Nanobody variants against a RelE/ParE family toxin

The target is a type II toxin-antitoxin system RelE/ParE family toxin from Verrucomicrobiae.

Target sequence: MAASVIFHHLVQKDVNGVLRYYADEVVEALAGLFYNALLRSVDRALTNPQHFHFLRDPVRRANIPKFPYHFLYRETPHGIRILVLRHHKRHPLFGMRRK

Starting nanobody, numbered sequentially along the chain: QVQLVESGGALVQPGGSLRLSCAASGFTFRISVMRWYRQAPGKEREWVAYIYVFAGMTSYEDSVKGRFTISRDDARNTVYLQMNSLKPEDTAVYYCAKGDGPLGSPSNYSWGQGTQVTVSS

Backbone model:
Amino acid sequence: MAASVIFHHLVQKDVNGVLRYYADEVVEALAGLFYNALLRSVDRALTNPQHFHFLRDPVRRANIPKFPYHFLYRETPHGIRILVLRHHKRHPLFGMRRK
Amino acid sequence: QVQLVESGGALVQPGGSLRLSCAASGFTFRISVMRWYRQAPGKEREWVAYIYVFAGMTSYEDSVKGRFTISRDDARNTVYLQMNSLKPEDTAVYYCAKGDGPLGSPSNYSWGQGTQVTVSS
């Protein structure tokens, strides 16, 4: 049975916000670098869901290398479910009610 | 194997509209960045628009802003370019492209064979 990633429906908005910020306020190429770094980190979490430490069981935190963002996810029977993408300095309860 | 097949190019009058399609296969479409380029006779291929398929973020070259809209249909693995208020200077072969890697370098893209758009005065 193939491993799969499920995104909470609000994650699209989370990602769009960061991409728009980098593209509009810095440079278009940086948005691309962020996106590729995000996707590599998601793949790492899917490949080994226990690689990243718990923020609060069952929720784990995966940092995105070289960017000040992380996503929160939990393990599922067939892979992982990504709950939120947020800045490291975002209020620690942001996205914690997402299921 | 990556395949990109453009369609929808036609001869249209100035001020007309046209929708181009790019059917994609051989890669994970949902997480890709898809692009439209065009090449007019005697000119270099130039960027027109891109879309981050998952996030829905788009961007456009200044001369087409407000007239062209890039979109996608995840279920059909297809990217569209809706072109409105067409001008003779929009005449070109339009190419769909898929970019791999951290930056959008054209040397690393996969390209379709293109579709001809002609706007006659």

The structures and binding effects described here, however plausible, are computed rather than measured.

1. The binder's F54, in CDR2, rests against target F7, Q12 and V15, and its backbone hydrogen-bonds to Q12. What does F54V do? The design ranks lower than the start, which remains the running best. No reliable pose emerges, but valine is probably too short to cover the patch that the phenyl ring reaches.

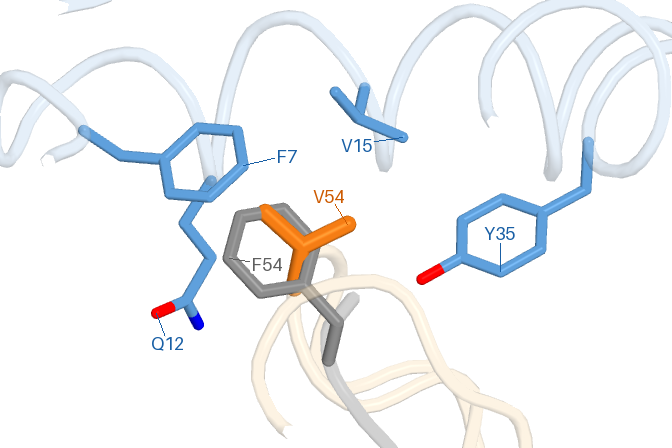
F54V near target F7, Q12, V15 and Y35, with the old side chain gray, the new one orange and target residues blue. Dashes in these pictures mark polar contacts in a single prediction; the text goes by what most predictions agree on, which may be fewer bonds.

2. Next in CDR2, A55 touches target N16 and hydrogen-bonds to it through the binder's backbone. How does A55N fare? It is predicted to weaken binding, so alanine stays. The modelled complex is too uncertain to supply contacts. Although asparagine could in principle pair with another amide, a backbone this close to the target helix may leave little room for it.

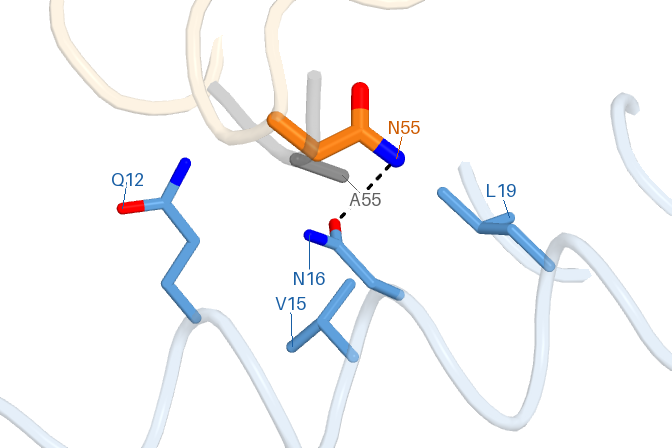
A55N beside target Q12, V15, N16 and L19.

3. In CDR3, P102 lies against target L33 and N36. What follows from P102F? The design ranks about level with the start, and the edit is not kept. The new ring meets target E28, A29 and G32, while the backbone hydrogen bonds from binder I31 to target Y35 and from binder A55 to target N16 disappear. The gains and losses may roughly cancel.

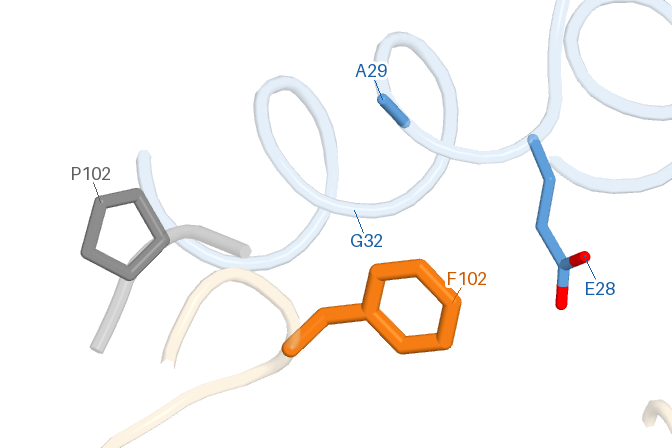
P102F with target E28, A29 and G32, the old binder overlaid on the new pose.

4. G104, also in CDR3, makes no lasting contact with the target. Does G104S matter? This design ranks higher and becomes the running best. Serine makes no lasting contact either, so the contacts do not explain the gain. One possibility is that replacing a flexible glycine steadies the loop.

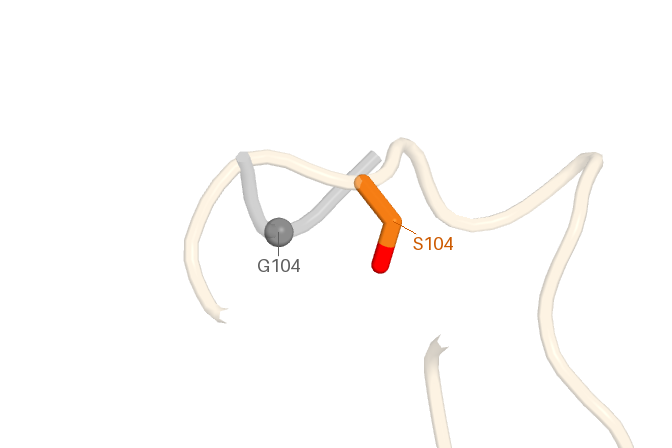
G104S, with the old binder overlaid on the new pose and no target residue near enough to draw.

5. G56 in CDR2 only grazes target N16. What happens when G56Y is added to G104S? Predicted binding weakens sharply, and glycine is retained. The variant has no dependable pose. A bulky ring may not fit beside the helix, or the loop may need a backbone shape that glycine adopts most easily.

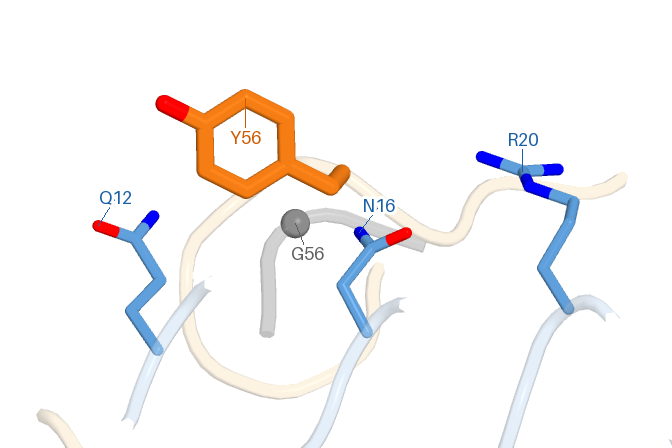
G56Y overlaid on the earlier design's pose, with target Q12, N16 and R20.

6. M57 in CDR2 lies across target L19, R20 and A23. Where does M57F rank? Much higher, making G104S + M57F the running best. Phenylalanine touches the same residues, though binder V33 loses contact with target Y35. A flat, rigid ring plausibly covers the leucine, the alanine and the aliphatic stem of the arginine better than flexible methionine does.

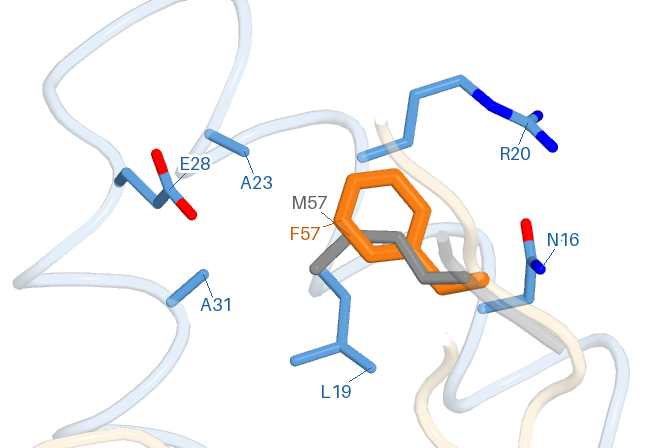
M57F among target N16, L19, R20, A23, E28 and A31.

7. In the running best, L103 of CDR3 nestles against target A29, G32 and L33. What is the effect of L103F? The design ranks far lower and is set aside. Phenylalanine keeps only the contact with target L33. Leucine's branched tip seems to suit the shallow surface formed by alanine and glycine in a way that a broad ring does not.

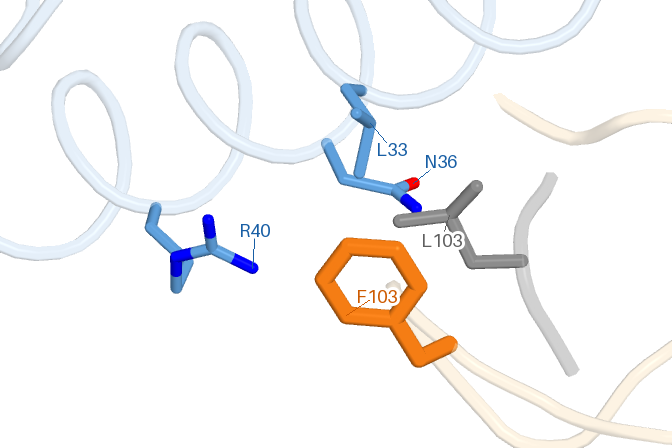
L103F with target L33, N36 and R40, the old binder overlaid on the new pose.

8. Binder F54 now touches target F7, V11, Q12 and V15, with its backbone still bonded to Q12. What does the hydroxyl added by F54Y change? It is predicted to weaken binding greatly, so F54 stays. Tyrosine keeps the same neighbors, but the hydrogen bond now goes to the backbone of target Q12, and the pose shifts. Binder I31 loses its backbone bond to target Y35, while binder A55 and L103 part from target V15 and G32, respectively. Accommodating the hydroxyl probably pulls the rest of the interface out of register.

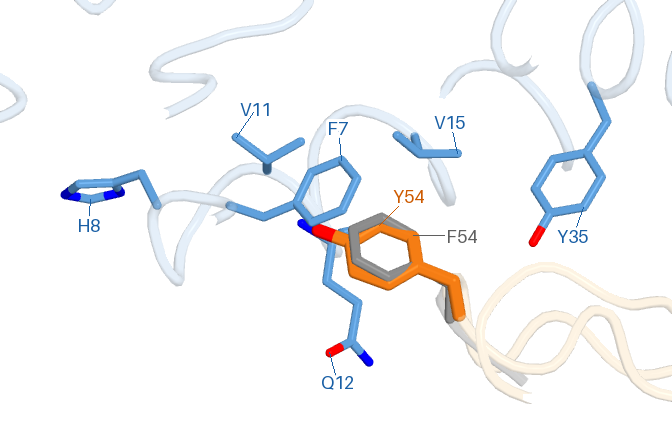
F54Y among target F7, H8, V11, Q12, V15 and Y35.

9. How does L103Y compare with the binder's leucine, which contacts target A29, G32 and L33? It ranks much lower, leaving the running best unchanged. Tyrosine holds no stable contact with the target. Together with L103F, this suggests that an aromatic ring is the wrong shape for this surface, with or without a polar tip.

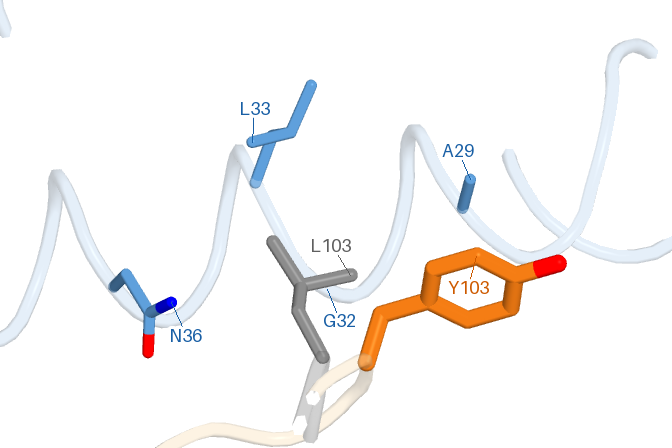
L103Y with target A29, G32, L33 and N36.

10. Binder A55 sits against target V15 and N16 in the running best, its backbone bonded to N16. What comes of A55Y? Binding is predicted to weaken substantially, and the edit is dropped. No trustworthy pose is available to show why. Since asparagine also ranks below alanine, lack of space is the simplest inference.

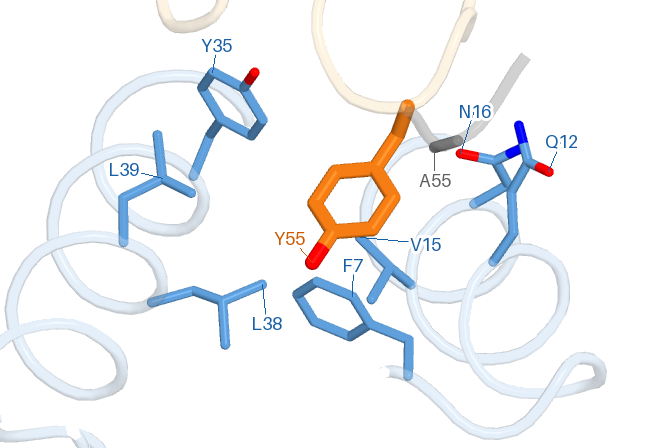
A55Y with target F7, Q12, V15, N16, Y35, L38 and L39.

11. The ring of binder F54 covers target F7, V11, Q12 and V15. What if F54L puts an aliphatic side chain there? The design ranks far below the running best and is not kept. Its placement on the target is uncertain. Taken with valine and tyrosine, leucine suggests that this patch prefers a side chain that is both aromatic and wholly nonpolar.

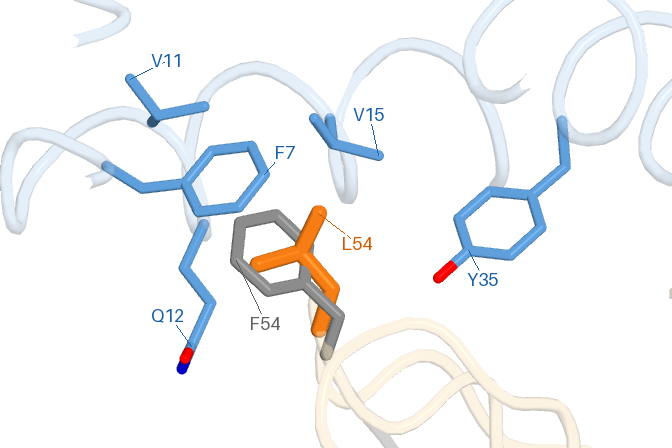
F54L near target F7, V11, Q12, V15 and Y35.

12. In the running best, binder P102 meets target G32, Y35 and N36. How does P102I turn out? It ranks much lower, so proline remains. The complex cannot be modelled with confidence. Phenylalanine is tolerated here in the starting design, so proline is not always required. Isoleucine's branching next to the backbone may distort the loop, or the position may be less forgiving in the running best.

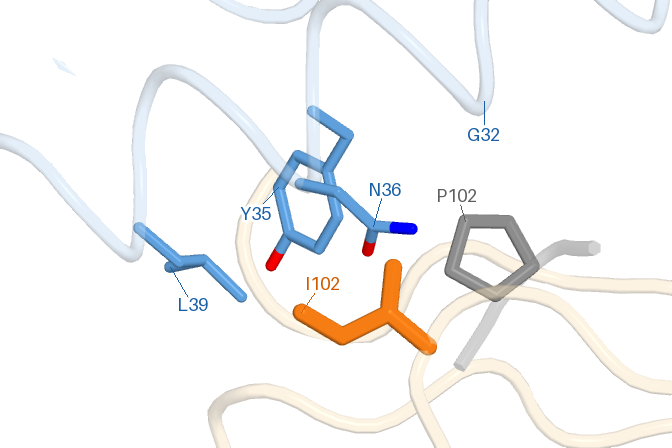
P102I overlaid on the earlier design's pose, with target G32, Y35, N36 and L39.

13. R30 in CDR1 leans on target F7. What does R30Q do to the design? Predicted binding becomes much weaker, and arginine stays. Glutamine still touches target F7, but other contacts rearrange. Binder V33 regains target Y35, binder S59 hydrogen-bonds to target E28, and the backbone bond to target Q12 passes from binder F54 to A55. Meanwhile, binder I31 loses its backbone bond to target Y35, and binder A55 leaves target V15. Arginine may help seat the neighboring loops, perhaps through its positive charge lying near the aromatic ring.

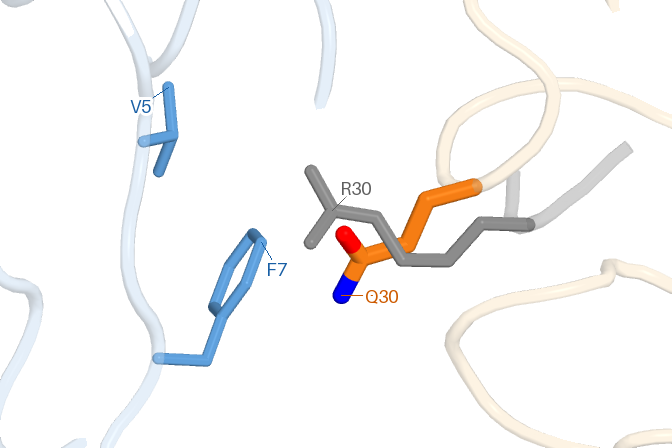
R30Q beside target V5 and F7.

14. Binder F57 spans target L19, R20 and A23. Where does F57Y place the design? Lower than the running best, which keeps its phenylalanine. Tyrosine preserves those contacts and also reaches target N16, so the contacts alone do not account for the drop. The hydroxyl may give up contact with water without finding a hydrogen-bond partner in return.

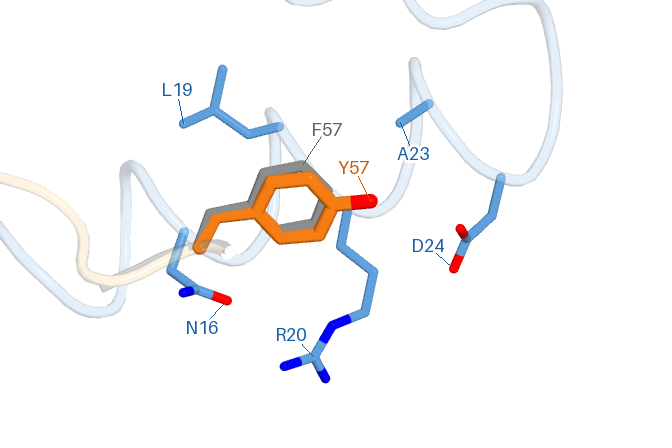
F57Y with target N16, L19, R20, A23 and D24.

15. Y52 in CDR2 lies against target L19 and Y35. What is the result of Y52P? The edit is predicted to weaken binding severely and is discarded. There is no reliable pose to inspect. Proline removes the aromatic surface and the backbone NH while restricting the chain's geometry, so both packing and loop shape could suffer.

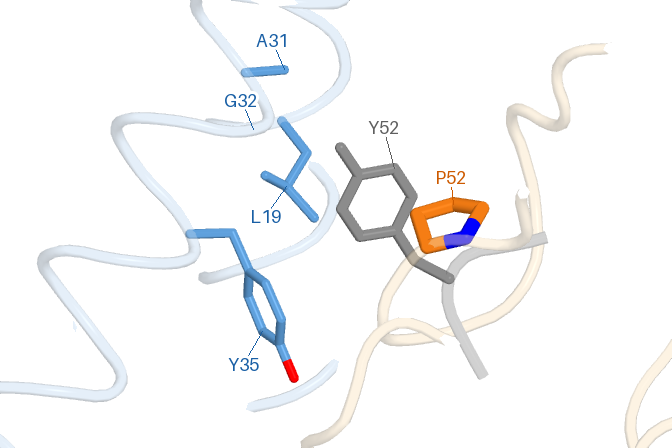
Y52P near target L19, A31, G32 and Y35.

16. With the ring of binder F57 resting on target L19, R20 and A23, how does F57L fare? It ranks far lower and is not carried forward. Leucine touches target L19 and R20 but misses A23, although binder V33 recovers its contact with target Y35. Hydrophobicity alone appears insufficient, as the side chain probably needs the reach to cover the whole patch.

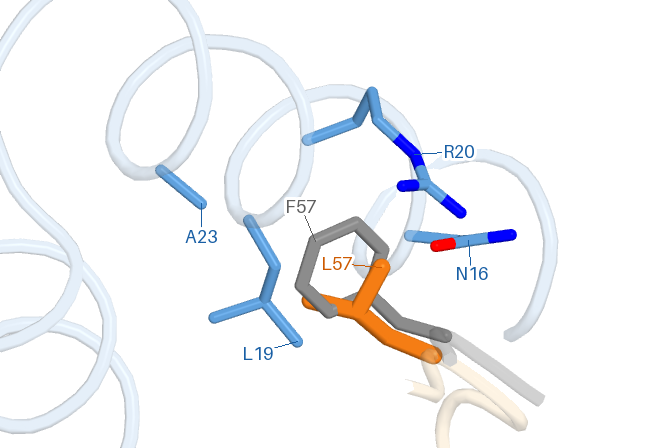
F57L beside target N16, L19, R20 and A23.

17. I31 in CDR1 touches target L39, and its backbone hydrogen-bonds to target Y35. What follows from I31F? It is predicted to strengthen binding, and the running best becomes I31F + M57F + G104S. Phenylalanine keeps both interactions and also reaches target F7. The larger ring likely bridges the nonpolar side chains of a target strand and helix without disturbing the backbone bond.

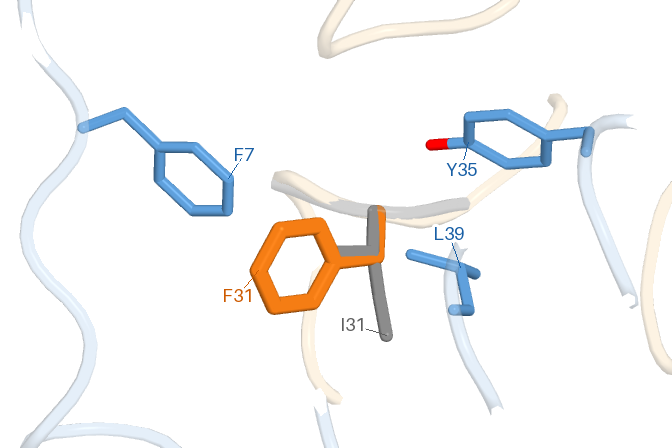
I31F with target F7, Y35 and L39.

18. In this running best, binder F57 still covers target L19, R20 and A23. What happens with F57W? The design ranks much lower, so F57 is retained. The binder adopts a different pose, with tryptophan against target F7, V11, Q12 and V15, the patch previously held by binder F54. The indole may be too large for the original site, so its new contacts probably reflect a displaced interface.

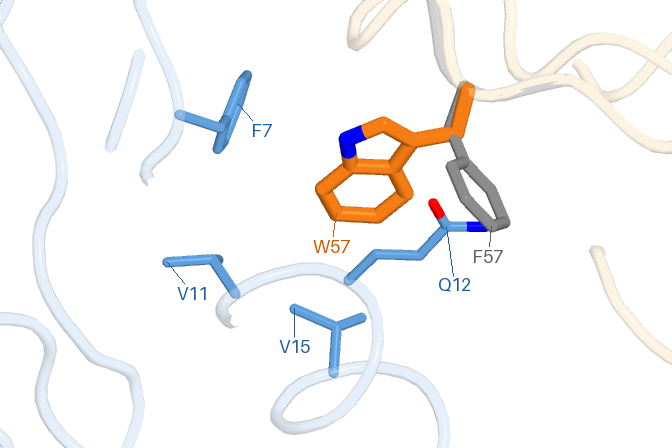
F57W with target F7, V11, Q12 and V15, the old binder overlaid on the new pose.

The best design overall is I31F + M57F + G104S. It ranks far higher than the start, and its interface is predicted with confidence.

Final sequence: QVQLVESGGALVQPGGSLRLSCAASGFTFRFSVMRWYRQAPGKEREWVAYIYVFAGFTSYEDSVKGRFTISRDDARNTVYLQMNSLKPEDTAVYYCAKGDGPLSSPSNYSWGQGTQVTVSS

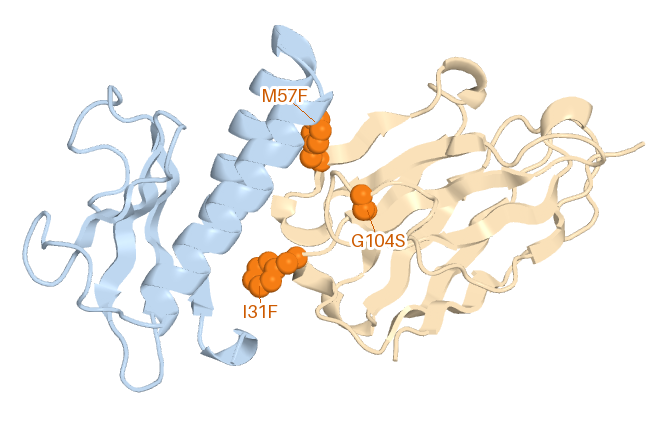
The whole final complex, with the target pale blue, the binder pale orange and the side chains changed by I31F + M57F + G104S as orange spheres.

For this target, the predictions favor a binder that lays plain phenyl rings on largely nonpolar patches. Binder F54 covers target F7, V11, Q12 and V15, binder F57 covers target L19, R20 and A23, and binder F31 links target F7 and L39. At binder positions 54 and 57, the aliphatic side chains tried and tyrosine all rank lower, as do methionine and tryptophan at 57. Backbone hydrogen bonds from binder F31, F54 and A55 to target Y35, Q12 and N16, respectively, accompany this packing. Binder Y52 contacts target L19 and Y35, and binder Y50 hydrogen-bonds to target E28, although no edit tests that bond.

Around these rings, the predictions favor a binder with small residues at 55 and 56, arginine over glutamine at 30, and leucine at 103 against target A29, G32 and L33. Proline serves at 102, where phenylalanine brings no gain, and serine is preferred to glycine at 104 despite making no lasting contact. The predictions argue against bulk at 55 or 56, aromatic rings at 103, isoleucine at 102, proline at 52, and a hydroxyl on the ring at either 54 or 57.